# Minibinder design against an Aeromonas DUF2384 domain-containing protein

The starting design was a 65-residue helical minibinder that lay with its second and fourth helices against the target, a DUF2384 domain-containing protein from Aeromonas. All structures here were modelled, and each effect on binding came from a calculation rather than an experiment.

Target sequence: MPCDPLGAHQWIVAGVAPDIVYRLAELMKTDVGTVCQWADIGQSTLARKLRIAAPLSISQGARVYGVAQALDAALVFHRNDTVKTLSWLNRTAWGLGGVAPAKLLATPMGVQAVVDLVGRIRHGVCL

Starting binder sequence: DEEIMRRILRALRSGDPLELYDILFRLAFKDPSFLEEYERRLAGRMSPSEQEIYRKVAEIVLADV

The two are predicted to dock like this:
């Protein structure tokens, strides 16, 4: 999955395979329904696209890419501890407008807020 | 007060700067001067490295509030 904006655009418009959602659930040691909630993708829609080998829509692929970005940043911050990462994602963050970070992952602006906060604290305190 | 100070120390000692950020954000949202006041109150109970982390997180909080 590309890290640069142009590579990410090309990856998304080429059609993101729906199995990426299952890989993210495995990465986080959580269920597919949780990842679907983060990305605002219906589980029945995901199951159908997997069954017929159809790609995610551009908007769905973009949301999954954003979720992956936020998960990567949070995992790096927590030294790949999935338990701590999930705990933080579900905890109210007052610097993010008083919501849990997991509630911000379906929009690119929410993803940016999460990644930016984690990154600034990580680099500011030399973690 | 004492509960807030205990939470700050716990966040510092457990190495949880995201929790520290959340605590200090809430304090600074009420009154930014609380960050300096609590630093003074805690100065004798923080190691030099803990105090440096406190200052760095406080600086980020003040830019965000």
């Amino acid at each position: 999955m590309p890290c640069d904006p142009l590579g990410a655009h090309q990856w998304i418009v080429a059609g993101v395979a729906p199995d990426i959602v299952y890989r993210l659930a495995e990465l986080m040691k959580t269920d597919v329904g949780t990842v679907c909630q983060w990305a605002d993708i219906g589980q029945s829609t995901l199951a159908r696209k997997l069954r017929i080998a159809a790609p995610l829509s551009i908007s769905q692929g973009a949301r999954v890419y954003g979720v992956a970005q936020a998960l990567d940043a949070a995992l790096v911050f927590h030294r790949n501890d999935t338990v701590k990462t999930l705990s933080w994602l579900n905890r109210t963050a007052w610097g993010l407008g008083g919501v849990a970070p997991a509630k911000l992952l379906a929009t690119p602006m929410g993803v940016q807020a999460v990644v930016d906060l984690v990154g600034r604290i990580r680099h500011g305190v030399c973690l | 007060d004492e509960e807030i100070m205990r939470r700050i120390l716990r966040a510092l000692r457990s190495g949880d700067p995201l929790e520290l950020y959340d605590i200090l954000f809430r304090l600074a949202f009420k009154d930014p001067s609380f960050l300096e006041e609590y630093e003074r109150r805690l100065a004798g109970r923080m190691s030099p490295s803990e105090q440096e982390i406190y200052r760095k997180v406080a600086e980020i909080v003040l830019a965000d509030v």

On binder helix 2, P17, L18 and Y21 covered a hydrophobic patch that included target F77, W88, L117 and I121, while D22, F25 and R26 met the target loop around W94. From helix 4, I53, K56 and I60 rested on target I121, G124 and V125. Binder D16 and D64 formed salt bridges with target R91 and R120, respectively.

Each round tested one replacement in the parent sequence, meaning the best design up to that point.

## Round 1: M5E

Binder M5, in helix 1, had no lasting contact with the target. With M5E applied, predicted binding stayed about level, and the parent sequence was kept. The glutamate also stayed clear of the target, which probably explains why the added charge mattered so little.

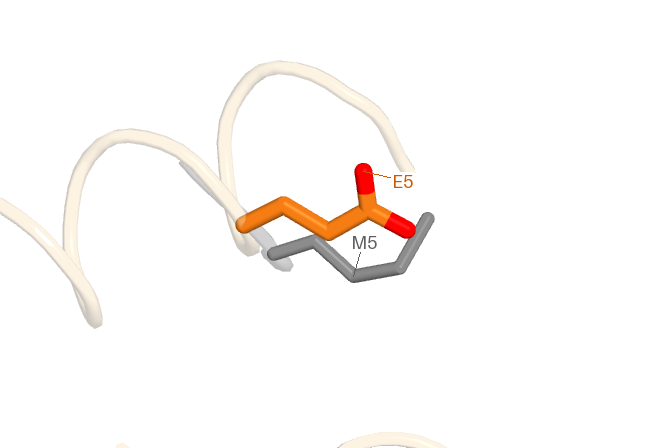
M5E, with no target residue near enough to draw; close-ups show the old side chain in gray, the new one in orange and target residues in blue. Throughout, dashed lines are the polar contacts of just the one model drawn; only those that persist from model to model count as bonds in the text.

## Round 2: D22N

Binder D22 lay against target W94 and hydrogen-bonded to its backbone. Given D22N, the variant was expected to surpass the parent sequence in binding, and it became the new parent.

Asparagine kept those interactions, added a hydrogen bond to the backbone of target T92 and touched A93, although binder K56 left target G124. Unlike aspartate, an amide can donate hydrogen bonds as well as accept them, which likely suited the loop's exposed backbone.

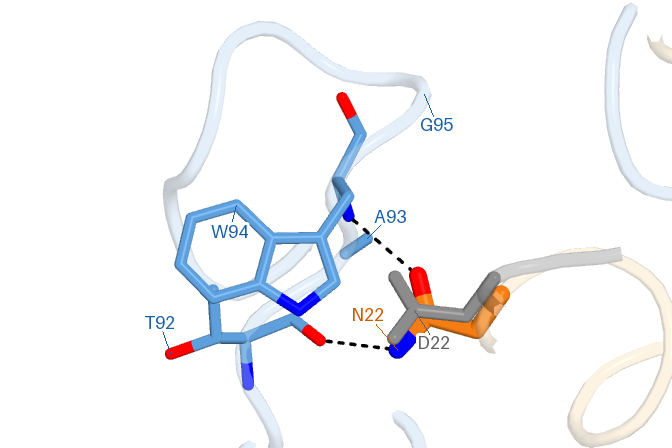
D22N beside target T92, A93, W94 and G95.

## Round 3: R26M

Binder R26 leaned on target W94. The computed binding call for R26M was a loss, so arginine stayed. Methionine still reached W94, leaving no obvious missing contact. One possibility is that arginine's positive charge interacted favorably with the aromatic ring.

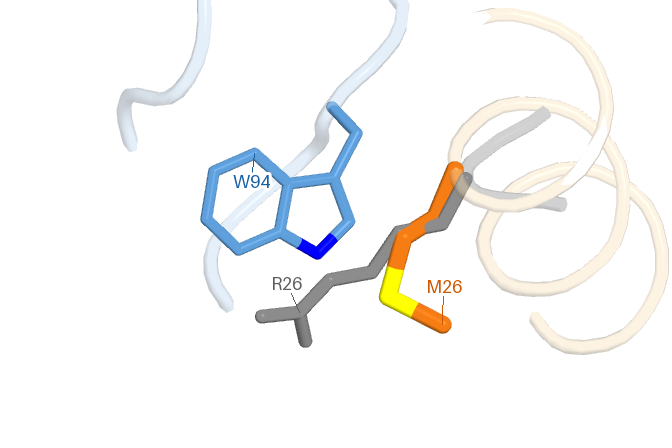
R26M next to target W94.

## Round 4: L18Q

Binder L18 nestled among target F77, W88 and I121. When the binder took on L18Q, the predicted result was a large loss of binding, and the replacement was dropped. The variant could not be placed reliably on the target. Burying a polar amide among these hydrophobic residues was probably costly.

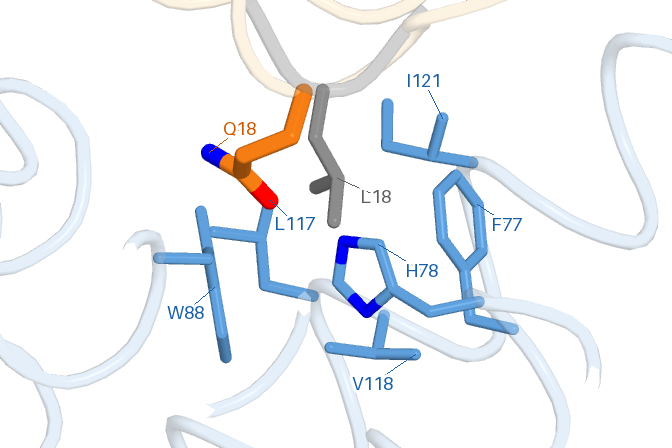
L18Q, overlaid on the earlier design's pose, with target F77, H78, W88, L117, V118 and I121.

## Round 5: P17Q

Binder P17, at the start of helix 2, touched target F77, I121 and V125 in the parent sequence. P17Q weakened modelled binding and was not kept.

Of those partners, glutamine retained only V125. New contacts from binder L18 to target V118 and from binder I60 to target G124 did not compensate. A long polar side chain seemed a poor match for this nonpolar spot.

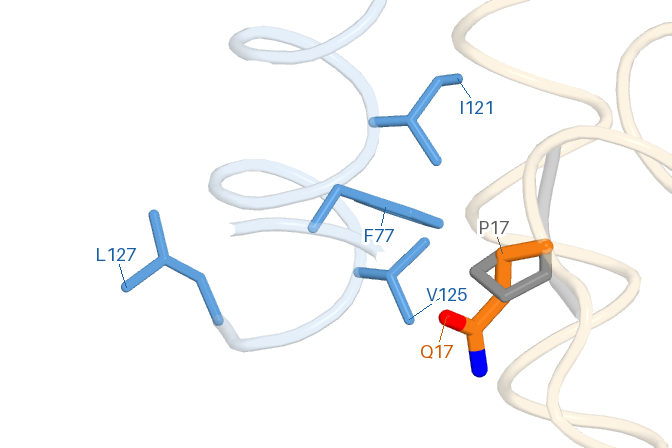
P17Q with target F77, I121, V125 and L127.

## Round 6: I60L

Binder I60, in helix 4, sat against target R120 and I121. The I60L change seemed to hurt predicted binding, so isoleucine remained. Leucine held I121 but not R120, and binder Y21 lost touch with target G95. Since the two side chains are isomers, the position of the branch probably mattered to the fit.

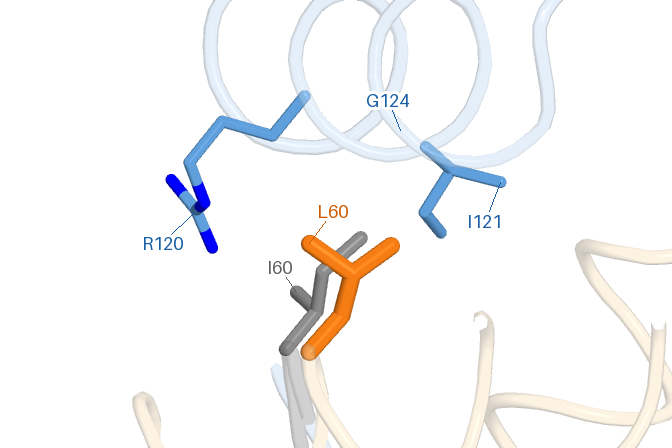
I60L near target R120, I121 and G124.

## Round 7: L18F

This round returned to binder L18 and its pocket of target F77, W88 and I121. With L18F applied, computed binding fell sharply, and the parent sequence stood.

Phenylalanine kept those partners and also reached target H78 and V118, while binder D16 formed a salt bridge with target R91. However, binder I60 came off target I121. The ring may have been too bulky to let the rest of the binder settle, despite its wider reach.

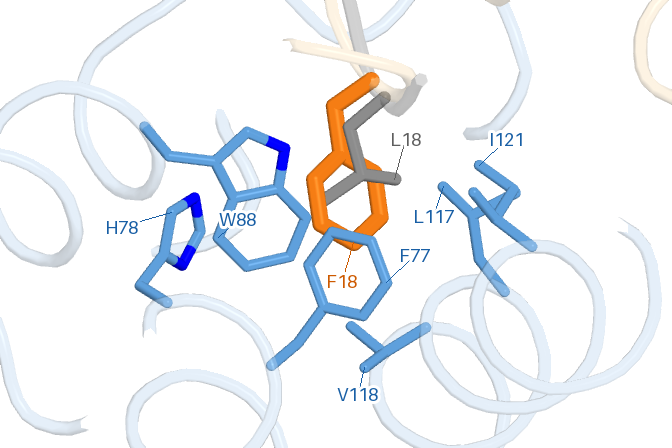
L18F among target F77, H78, W88, L117, V118 and I121.

## Round 8: L18A

Alanine was next tried in place of binder L18, against target F77, W88 and I121. Given L18A, the variant was expected to fall far short of the parent sequence in binding, and it was set aside.

Alanine reached only F77. Binder P17 lost target F77, Y21 lost target G95, and I60 shifted from target I121 to G124. An underfilled pocket apparently unsettled the surrounding interface too.

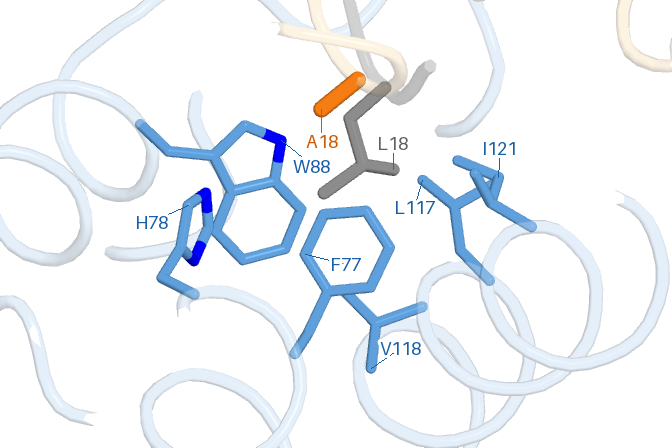
L18A facing target F77, H78, W88, L117, V118 and I121.

## Round 9: I60Y

Tyrosine replaced binder I60, which bordered target R120 and I121. The predicted binding call for I60Y was a heavy loss, and the parent sequence was unchanged. No dependable bound arrangement emerged. The large ring may not have fitted between helix 4 and the target.

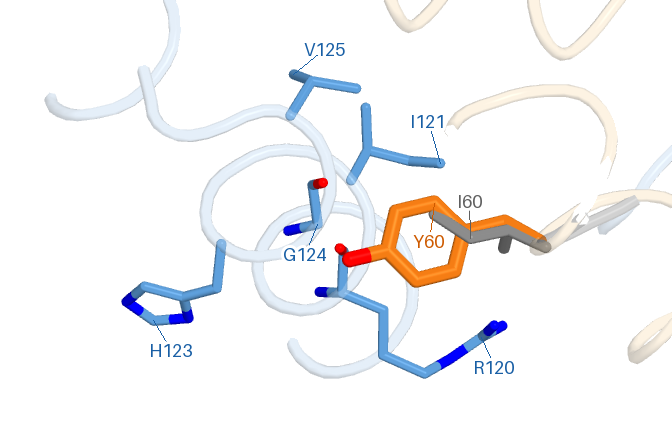
I60Y, superimposed on the earlier design's pose, with target R120, I121, H123, G124 and V125.

## Round 10: F25L

Binder F25 covered target W94 and G95. When the binder took on F25L, the modelled result was much weaker binding, so phenylalanine stayed.

Leucine touched W94 but missed G95, and binder I60 picked up target G124. Glycine leaves its backbone exposed, and a flat ring could probably cover that surface better than a shorter, branched side chain.

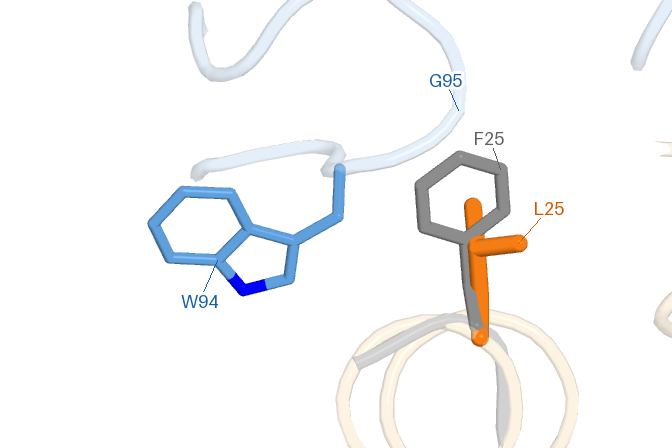
F25L against target W94 and G95.

## Round 11: R26F

Phenylalanine was tried at binder R26, the arginine alongside target W94. R26F weakened predicted binding and was discarded. Like methionine, it maintained the contact with W94, so the contacts alone did not explain the drop. Both results were consistent with a preference for a charged or polar group here.

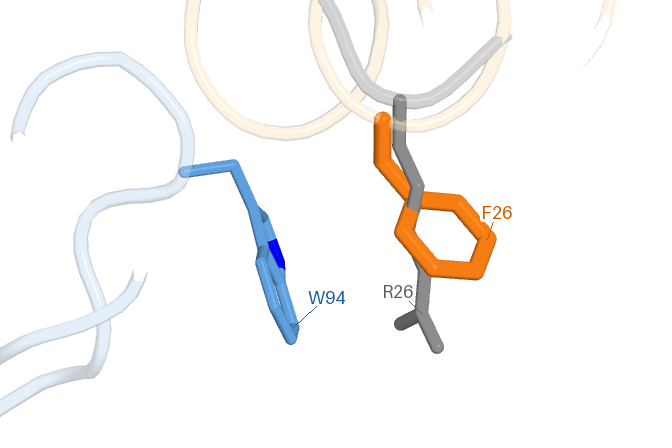
R26F alongside target W94.

## Round 12: P17A

Alanine replaced binder P17, which rested on target F77, I121 and V125. The P17A change seemed to help computed binding, and it was carried forward with D22N.

Alanine only grazed those residues, while neighboring binder L18 gained target V118. A small residue may have let the leucine seat more fully. That contact had also appeared with P17Q, however, so it was unlikely to be the whole explanation.

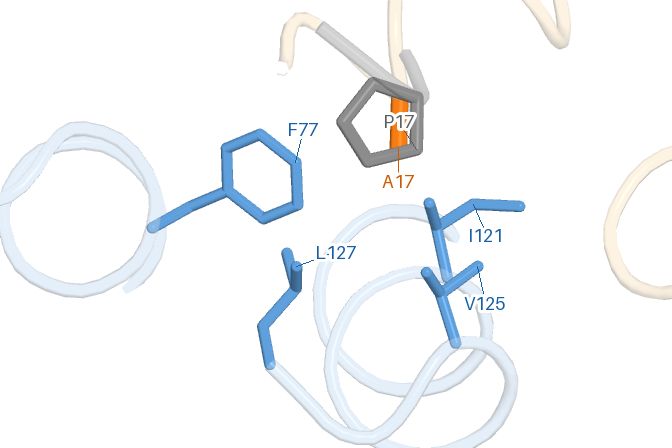
P17A near target F77, I121, V125 and L127.

## Round 13: F29Q

Binder F29, farther along helix 2, made no persistent contact with the target. With F29Q applied, predicted binding rose, and the replacement joined P17A and D22N in the parent sequence.

Glutamine merely brushed target W94, which hardly accounted for the gain. A polar side chain may simply have suited the rim of the interface better than an unengaged hydrophobic ring.

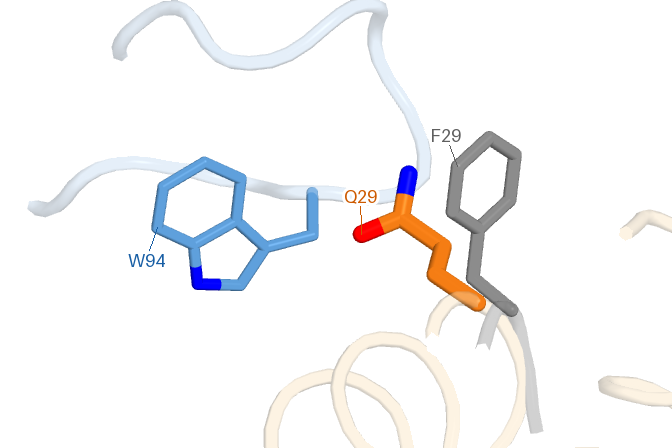
F29Q close to target W94.

## Round 14: F25T

Threonine took the place of binder F25, the ring over target W94 and G95. Given F25T, the variant was expected to bind far less well than the parent sequence, and it was not adopted. Its position on the target was uncertain. Small and polar, threonine presumably could not cover the loop, in line with the leucine result.

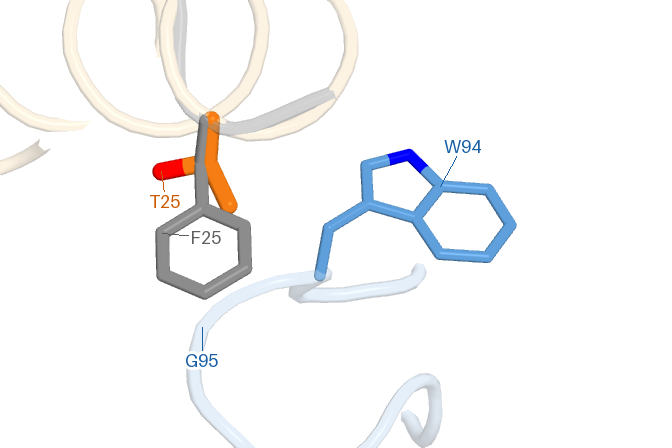
F25T, laid over the earlier design's pose, with target W94 and G95.

## Round 15: D64N

Binder D64, near the end of helix 4, formed a salt bridge with target R120. The computed binding call for D64N was a large loss, so aspartate was retained.

Asparagine still touched R120, but the salt bridge was gone. The two side chains are nearly the same size, which pointed to the charge as the cause. The same swap that had suited a backbone partner at binder position 22 did not suit an arginine.

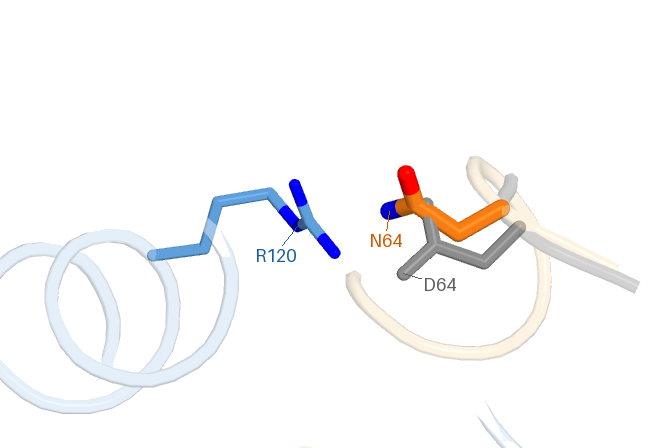
D64N opposite target R120.

## Round 16: L18V

Binder L18 by now contacted target F77, W88, V118 and I121. When the binder took on L18V, the predicted result was a steep loss of binding, and leucine stayed. Modelling gave no trustworthy placement for the variant. Valine is hydrophobic, but it was probably too short for the pocket, and it is less favorable in a helix.

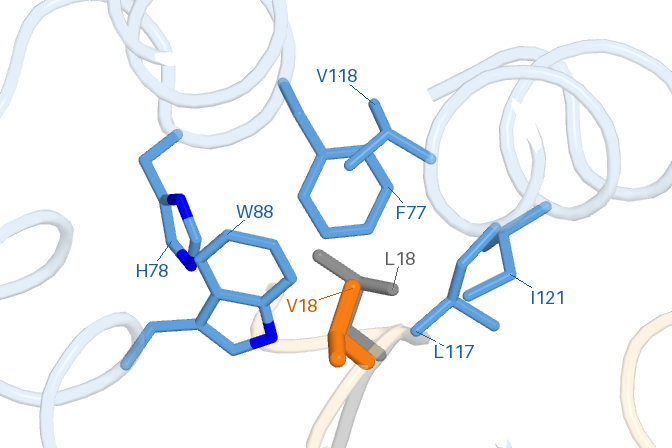
L18V with target F77, H78, W88, L117, V118 and I121.

## Round 17: I60V

In the current parent sequence, binder I60 pressed on target I121. I60V greatly weakened modelled binding and was not kept.

Valine lost I121 and only skimmed target R120 and G124, while binder I53 parted from target V125. Valine branches like isoleucine but is a carbon shorter, so helix 4 seemed to need the extra reach as well as the shape.

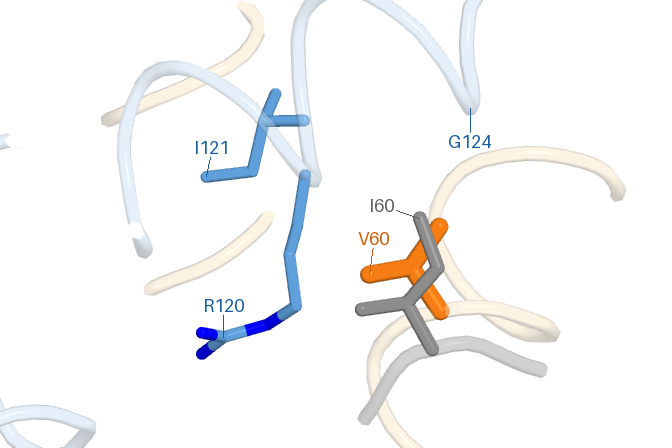
I60V near target R120, I121 and G124.

## Final design

The best design carried P17A, D22N and F29Q. It was predicted to bind far better than the starting design, and its interface was modelled with confidence. In that model, the salt bridge to target R91 came from binder E19 instead of D16.

Final binder sequence: DEEIMRRILRALRSGDALELYNILFRLAQKDPSFLEEYERRLAGRMSPSEQEIYRKVAEIVLADV

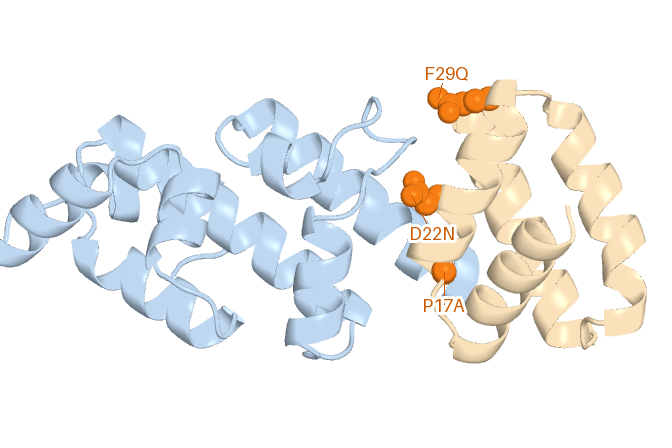
The whole final complex, with the target in pale blue, the binder in pale orange and side chains that differ from the start as orange spheres.

## What the target wanted from a binder

The predictions favored closely fitted hydrophobic side chains at the core. Binder position 18 needed leucine for the pocket of target F77, W88, V118 and I121, position 25 needed phenylalanine over target W94 and G95, and position 60 needed isoleucine against target I121. Binder Y21, on target L117 and I121, and I53, on target V125, also lay in the interface but were never varied.

Around that core, the predictions favored asparagine at binder position 22 for the backbone of target T92 and W94, arginine at 26 beside W94, and a negative charge at 64 for target R120. Small alanine was preferred at 17 and polar glutamine at 29.

The changes predicted to be most damaging, and so the ones to avoid, were shrinking binder residues 18, 25 or 60, putting a ring at 18 or 60, making 18 or 25 polar, and neutralizing D64. Hydrophobic replacements at 26, glutamine at 17 and leucine at 60 carried smaller but clear predicted costs.